Interviewer: What surface does the binder cover?

Designer: A mostly helical patch on a bacterial DUF2267 domain-containing protein, with both nonpolar and charged side chains. Every structure and binding effect discussed here is computed, not measured.

Interviewer: The target sequence is: MTKDEFLARVEKAGALPSRTEAERRAKAVVSALARMLPDSESRRHFAAQLPGFLKAHLLAERPRHLKMTGDAFLQHIGRALDAHAPEAQRTLRAVYGVLRQAVPGGAADFEAHVPKHIAALLGR

The starting minibinder, 63 residues long, is: SLKELLKRIEKDDDALAAFLRFVNERNGDYVGYAAELYEDYEDGKASDEFVSELEAFEEYISQ

Predicted starting complex, target first:
Amino acid sequence: MTKDEFLARVEKAGALPSRTEAERRAKAVVSALARMLPDSESRRHFAAQLPGFLKAHLLAERPRHLKMTGDAFLQHIGRALDAHAPEAQRTLRAVYGVLRQAVPGGAADFEAHVPKHIAALLGR
Amino acid sequence: SLKELLKRIEKDDDALAAFLRFVNERNGDYVGYAAELYEDYEDGKASDEFVSELEAFEEYISQ
Repeated sequence: MTKDEFLARVEKAGALPSRTEAERRAKAVVSALARMLPDSESRRHFAAQLPGFLKAHLLAERPRHLKMTGDAFLQHIGRALDAHAPEAQRTLRAVYGVLRQAVPGGAADFEAHVPKHIAALLGR
Repeated sequence: SLKELLKRIEKDDDALAAFLRFVNERNGDYVGYAAELYEDYEDGKASDEFVSELEAFEEYISQ
């Protein structure tokens, strides 16, 4: 999936006002997801499957507090987006939903490696 | 040399991750700074800031 196709799908799925906004939100979501992976190997594995423009945003993050609650995780995303938790979750699901379409095997691996309460926030 | 370091960063994701981490640690709370600098480089828009960080990283790893 190309960058243009990825962002067009994010824009539509999130009902976002622009391609620039879709890109900003995709980068923020990927950076937040990177914090939930437990080690460098799982981050490299997931990064290798991402659209190229998102790879650096995942690789730049170190493992952070994997004990973060679902609410704290959504608040973290919300701060990056200047949005409250319900909007943060809708954005998370929109971006991650497109990631599942683009890289279904990598998404399955990611979901197997994150805490279950974080995985539950990603939707179906 | 910077050219050799840059080639390594482009080919080796461990080297790229080390560089991006180094840049972010130097720049405090700005999430995404290092990744945006590198993305701009990949798009042919390398900044003075990118070159400066690459030089700093080369010095750091040579110690």

Is the interaction likely to be reinforced by A17Y, in the binder's second helix?

Designer: No, likely undermined. Neither the start nor this variant has a reliable placement on the target, so contacts cannot say why.

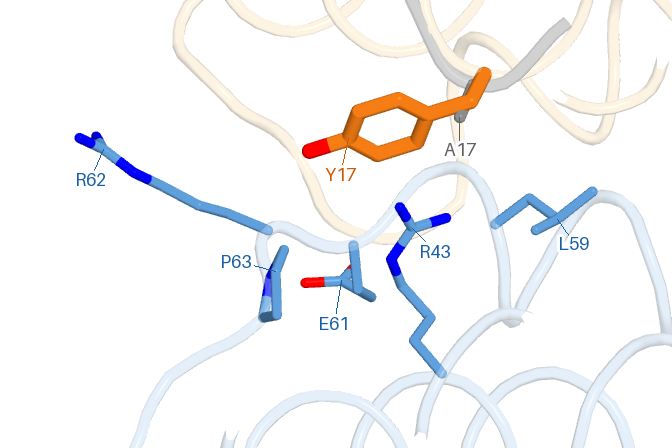
A17Y near target Arg43, Leu59 and Arg62, with the old side chain gray, the new one orange and target residues blue. Each close-up shows one of several predicted models, with close polar atoms joined by dashes; the description keeps to bonds found in a majority of the models.

Interviewer: Does L20V, in the same helix, weaken binding?

Designer: Yes, it is predicted to. Valine is shorter and suits helices less well, but without a dependable pose that explanation is a guess.

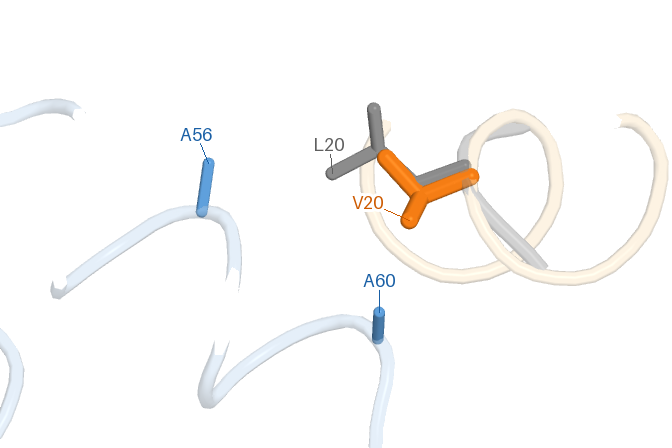
L20V near target Ala56 and Ala60, with the old binder laid onto the new pose.

Interviewer: Is R8K, in the first helix, likely to gain or lose affinity?

Designer: Likely neither. The swap keeps the positive charge, and the placement stays uncertain. The start remains the best design so far.

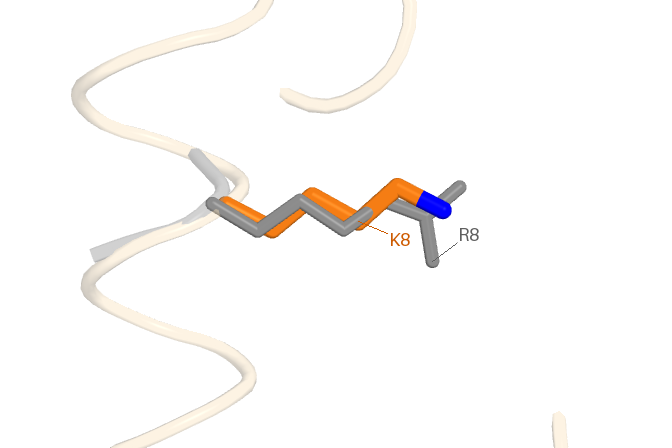
R8K, with no target residue close enough to draw.

Interviewer: Is R21P, in the second helix, likely to reinforce the interaction?

Designer: No, it likely undermines it. Proline tends to disrupt helices, though there are no trustworthy contacts to compare.

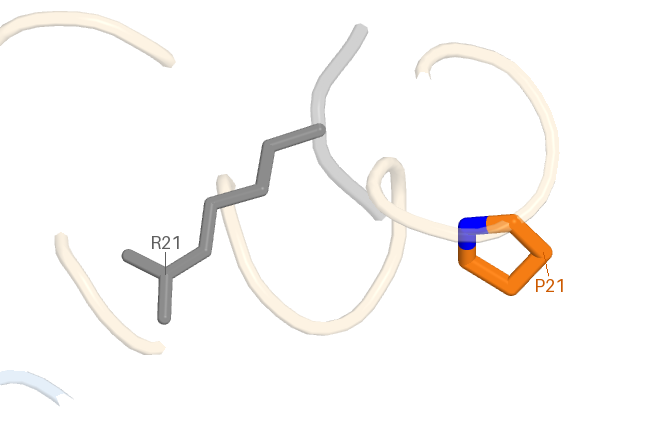
R21P, with the old binder laid onto the new pose and no target residue close enough to draw.

Interviewer: Does E39N, in the third helix, weaken binding?

Designer: No, it greatly strengthens predicted binding. The binder now takes a well-defined position, with its Asn39 hydrogen-bonded to the backbone of target Phe53. A short, neutral amide can both donate and accept hydrogen bonds, which may suit this spot better than glutamate's charge. This becomes the best design so far.

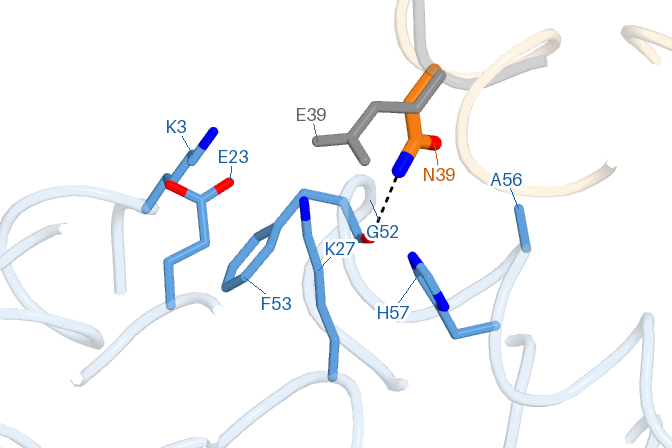
E39N near target Lys27, Phe53 and His57.

Interviewer: On that background, would R21P gain or lose affinity?

Designer: It likely loses a great deal. Binder Arg21 hydrogen-bonds to the backbone of target Leu59 and rests against target Arg62, despite the positive charges there and on target Arg43. With proline, no reliable pose remains, perhaps because the helix distorts and those contacts go.

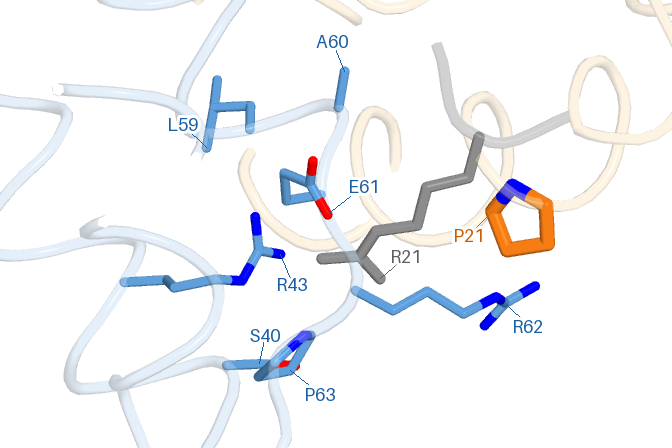
R21P overlaid on the earlier pose, near target Arg43, Leu59 and Arg62.

Interviewer: Are D14Y and R21F together likely to reinforce the interaction?

Designer: No, they likely undermine it badly. In the binder's second helix, Asp14 lies against target Arg44 while Arg21 bonds to the target backbone. With aromatic rings replacing both, the placement becomes uncertain, and either swap could be responsible.

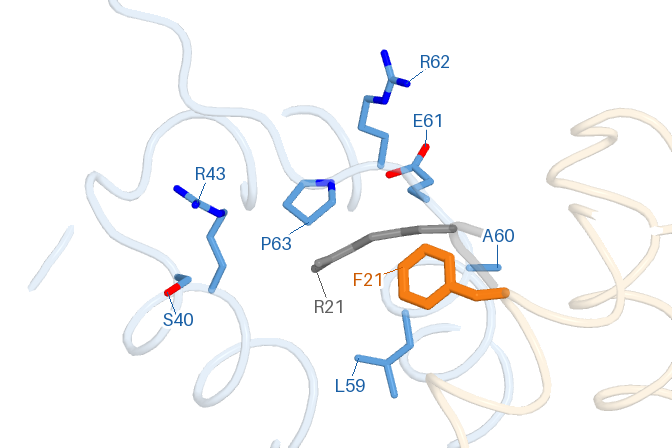
R21F near target Arg43, Leu59 and Arg62.

Interviewer: Does N24F, further along that helix, weaken binding?

Designer: Yes, severely, in the prediction. Binder Asn24 only grazes target Ala60, yet phenylalanine leaves no convincing pose. So faint a contact does not explain the loss.

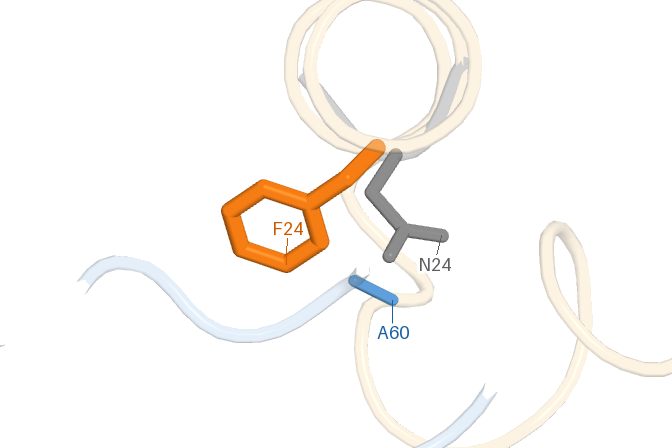
N24F overlaid on the earlier pose, near target Ala60.

Interviewer: Assess D13M, also in the second helix: affinity gained or lost?

Designer: Likely gained. Binder Asp13 forms a salt bridge with target Lys55 and touches Leu59. Methionine gives up the bridge but nestles against target Arg44, Ala48 and Leu59. Its flexible, nonpolar chain probably suits these side chains, including the arginine's hydrocarbon stem. This is now the best design so far.

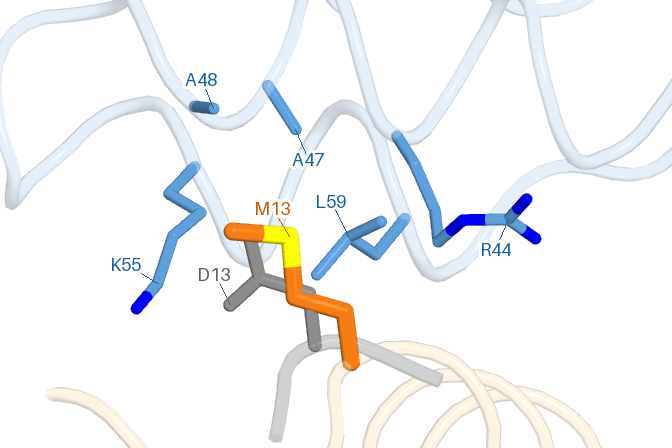
D13M near target Arg44, Ala48, Lys55 and Leu59.

Interviewer: Is the interaction likely to be reinforced by A17V with N39F?

Designer: No, likely much undermined. Beforehand, binder Ala17 sits against target Leu59, and binder Asn39 bonds to the target backbone. Afterwards, the binder has no settled position. Valine may crowd its spot, and phenylalanine's side chain cannot make that hydrogen bond, but the effects cannot be separated.

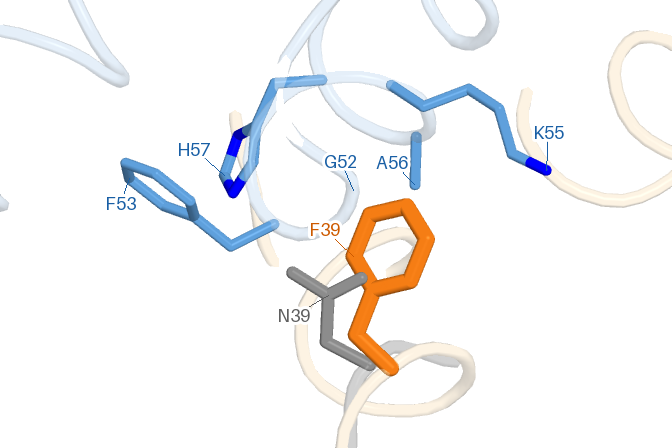
N39F overlaid on the earlier pose, near target Phe53, Ala56 and His57.

Interviewer: Do R21H and E25D, both in the second helix, weaken binding?

Designer: No, they are predicted to strengthen it. Like arginine, binder His21 bonds to the backbone of target Leu59 and leans on Ala60 and Arg62. Binder Asp25 keeps glutamate's salt bridge to target Arg62. A hydrogen bond to the backbone of target Glu61 goes, as does binder Ala17's contact with target Leu59.

Mostly neutral histidine may relieve repulsion from target Arg43 and Arg62, though neither swap can be credited alone. Both carry forward into the best design so far.

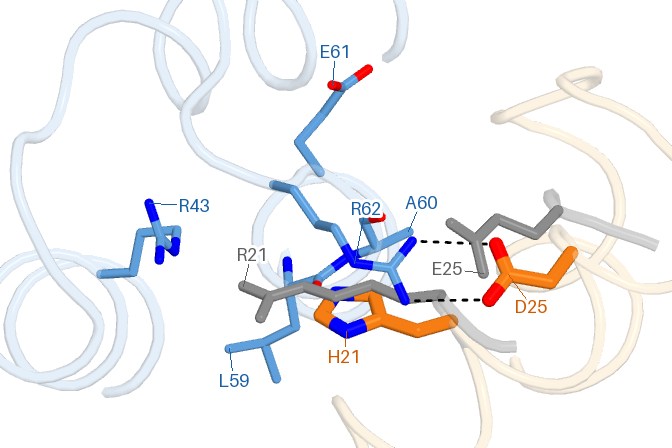
R21H and E25D near target Arg43, Leu59, Ala60 and Arg62.

Interviewer: Would the variant with L16R and A35G gain or lose affinity?

Designer: It likely loses heavily. Binder Leu16, in the second helix, meets target Leu59, while binder Ala35, in the third, fits against target Ala56 and His57. The variant cannot be placed reliably. A charge on a nonpolar contact could be to blame, or a helix loosened by glycine, or both.

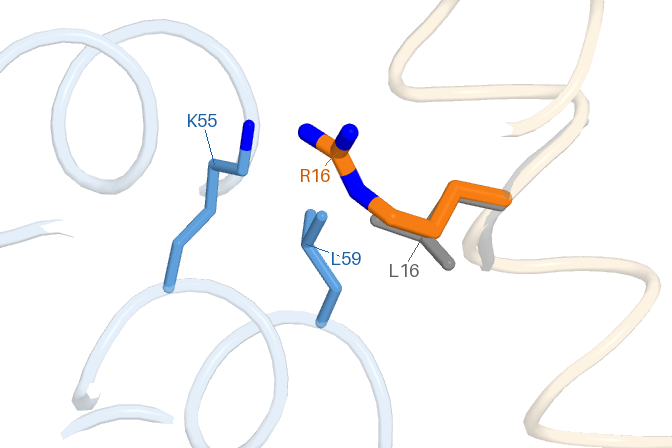
L16R overlaid on the earlier pose, near target Lys55 and Leu59.

Interviewer: Are D25A and N39E likely to reinforce the interaction?

Designer: No, they likely undermine it. Binder Ala25 loses the bridge to target Arg62. Binder Glu39 trades contact with target Phe53 for salt bridges to Lys3 and Lys27 and a hydrogen bond to His57, but sits near the target's negative Glu23. Meanwhile, binder Glu36 loses its packing against target Lys27 and its bond to His57. The binder's glutamates may compete for partners, although either swap could account for the decline.

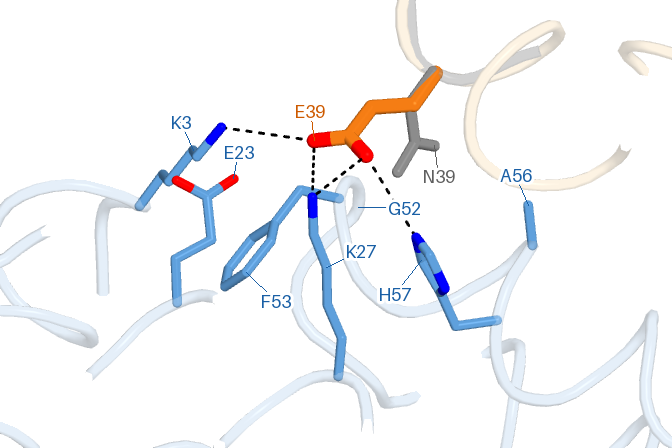
N39E near target Lys3, Glu23, Lys27, Phe53 and His57.

Interviewer: Does L20P with Y38G weaken binding?

Designer: Yes, a large loss is expected. Binder Leu20 covers target Ala56, Leu59 and Ala60, whereas Tyr38, in the binder's third helix, just brushes target Ala56. No clear pose survives. Both swaps remove bulk and could destabilize a helix, so their shares are unknown.

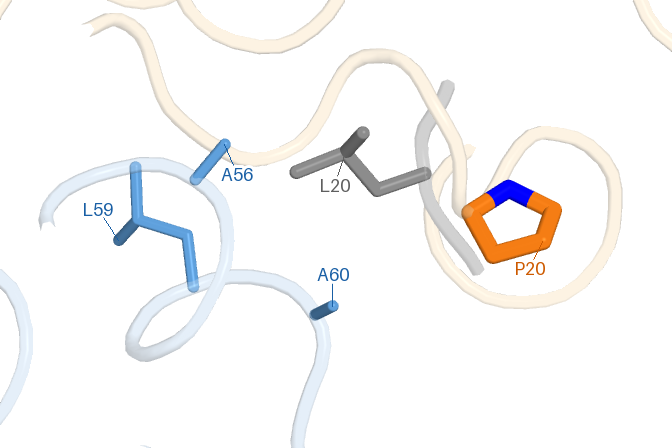
L20P overlaid on the earlier pose, near target Ala56, Leu59 and Ala60.

Interviewer: How would you assess G32Y, in the third helix?

Designer: Affinity probably holds. Binder Gly32 hardly reaches target His57, and tyrosine rests against it. There seems to be room for a ring but no clear benefit, so glycine stays.

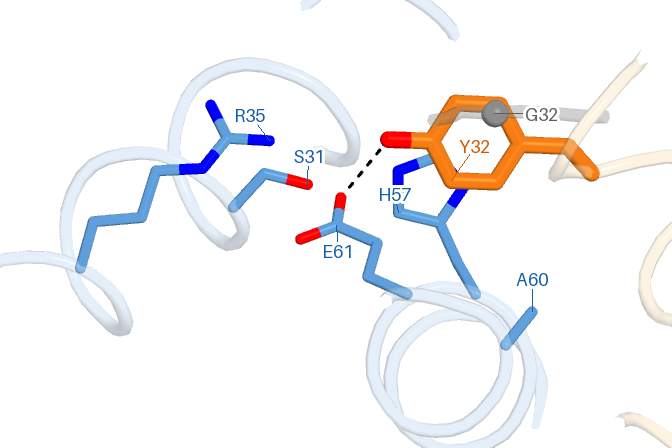
G32Y near target Arg35, His57 and Glu61.

Interviewer: Is the interaction likely to be reinforced by N24L?

Designer: No, likely undermined by a wide margin. Leucine makes fuller contact with target Ala60 than asparagine does. Binder Met13 also picks up target Lys55, while binder Glu36 stops packing against target Lys27. These shifts hardly explain the drop, but phenylalanine fares badly too, suggesting that position 24 disfavors bulky nonpolar groups.

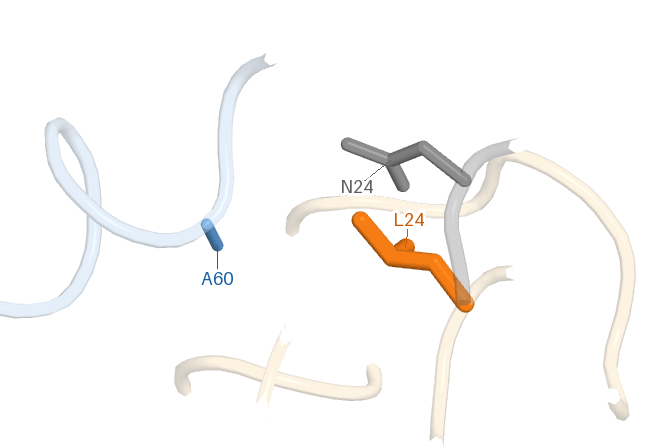
N24L near target Ala60.

Interviewer: Does E36D, in the third helix, weaken binding?

Designer: No, modelled binding looks unaffected. The shorter aspartate loses packing against target Lys27 and His57 but keeps the salt bridge to the former and the hydrogen bond to the latter. Those polar links may be what matters. The binder retains Glu36.

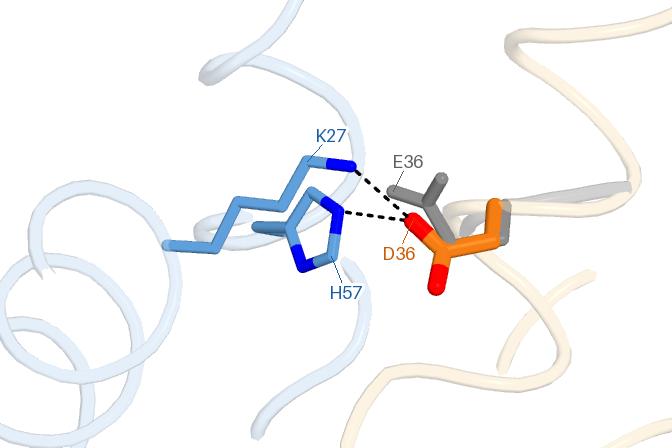
E36D near target Lys27 and His57.

Interviewer: Is the H21K variant likely to gain or lose affinity?

Designer: Likely to lose a lot. Lysine forfeits histidine's bond to the backbone of target Leu59 and its fit against Ala60 and Arg62, and puts a positive charge beside that arginine. Binder Arg21 may be tolerated in earlier variants because its hydrogen bonding and packing offset similar repulsion.

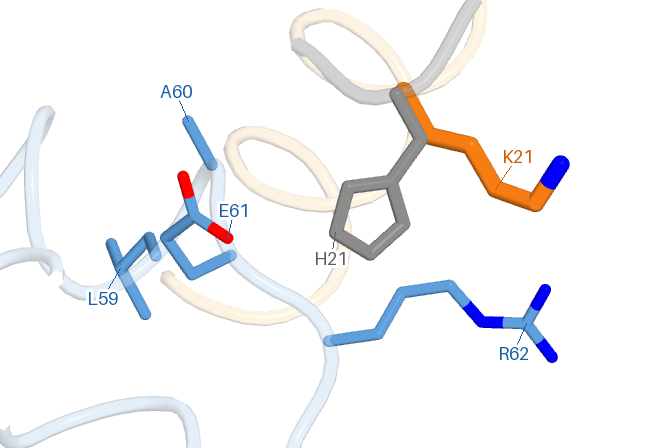
H21K near target Leu59, Ala60 and Arg62.

Interviewer: Which design ranks best overall?

Designer: The one combining D13M, R21H, E25D and E39N. It is predicted to bind far better than the start, with a confidently modelled interface.

Its sequence is: SLKELLKRIEKDMDALAAFLHFVNDRNGDYVGYAAELYNDYEDGKASDEFVSELEAFEEYISQ

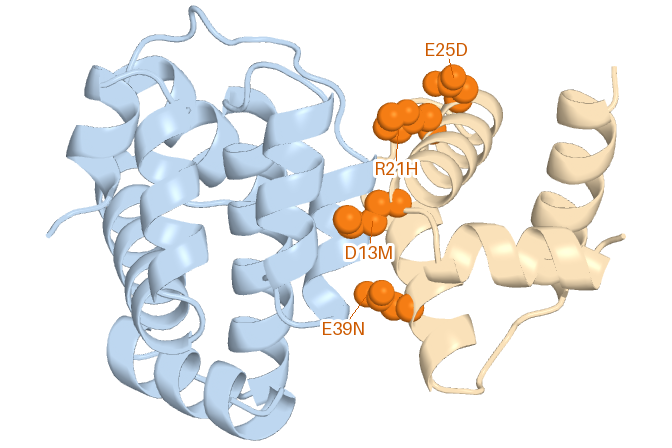
The whole final complex, with the target pale blue, the binder pale orange and side chains that differ from the start as orange spheres.

Interviewer: What does this target want from a binder?

Designer: The predictions favor a nonpolar center around target Leu59, covered by binder Met13, Leu16 and Leu20. Met13 also reaches target Arg44, Ala47 and Ala48, and the binder's small Ala35 fits against target Ala56 and His57.

Around that center, they favor neutral side chains that hydrogen-bond to the target backbone: binder Asn39 to Phe53, and binder His21 to Leu59. Acidic binder residues meet the target's positive ones, Asp14 with Arg44, Asp25 with Arg62, and either acid at position 36 with Lys27.

They disfavor proline or lysine at binder position 21, bulky nonpolar residues at 24 and glutamate at 39. Added contact alone is a poor guide, since it brings no predicted gain at position 32 and accompanies a large predicted loss at 24.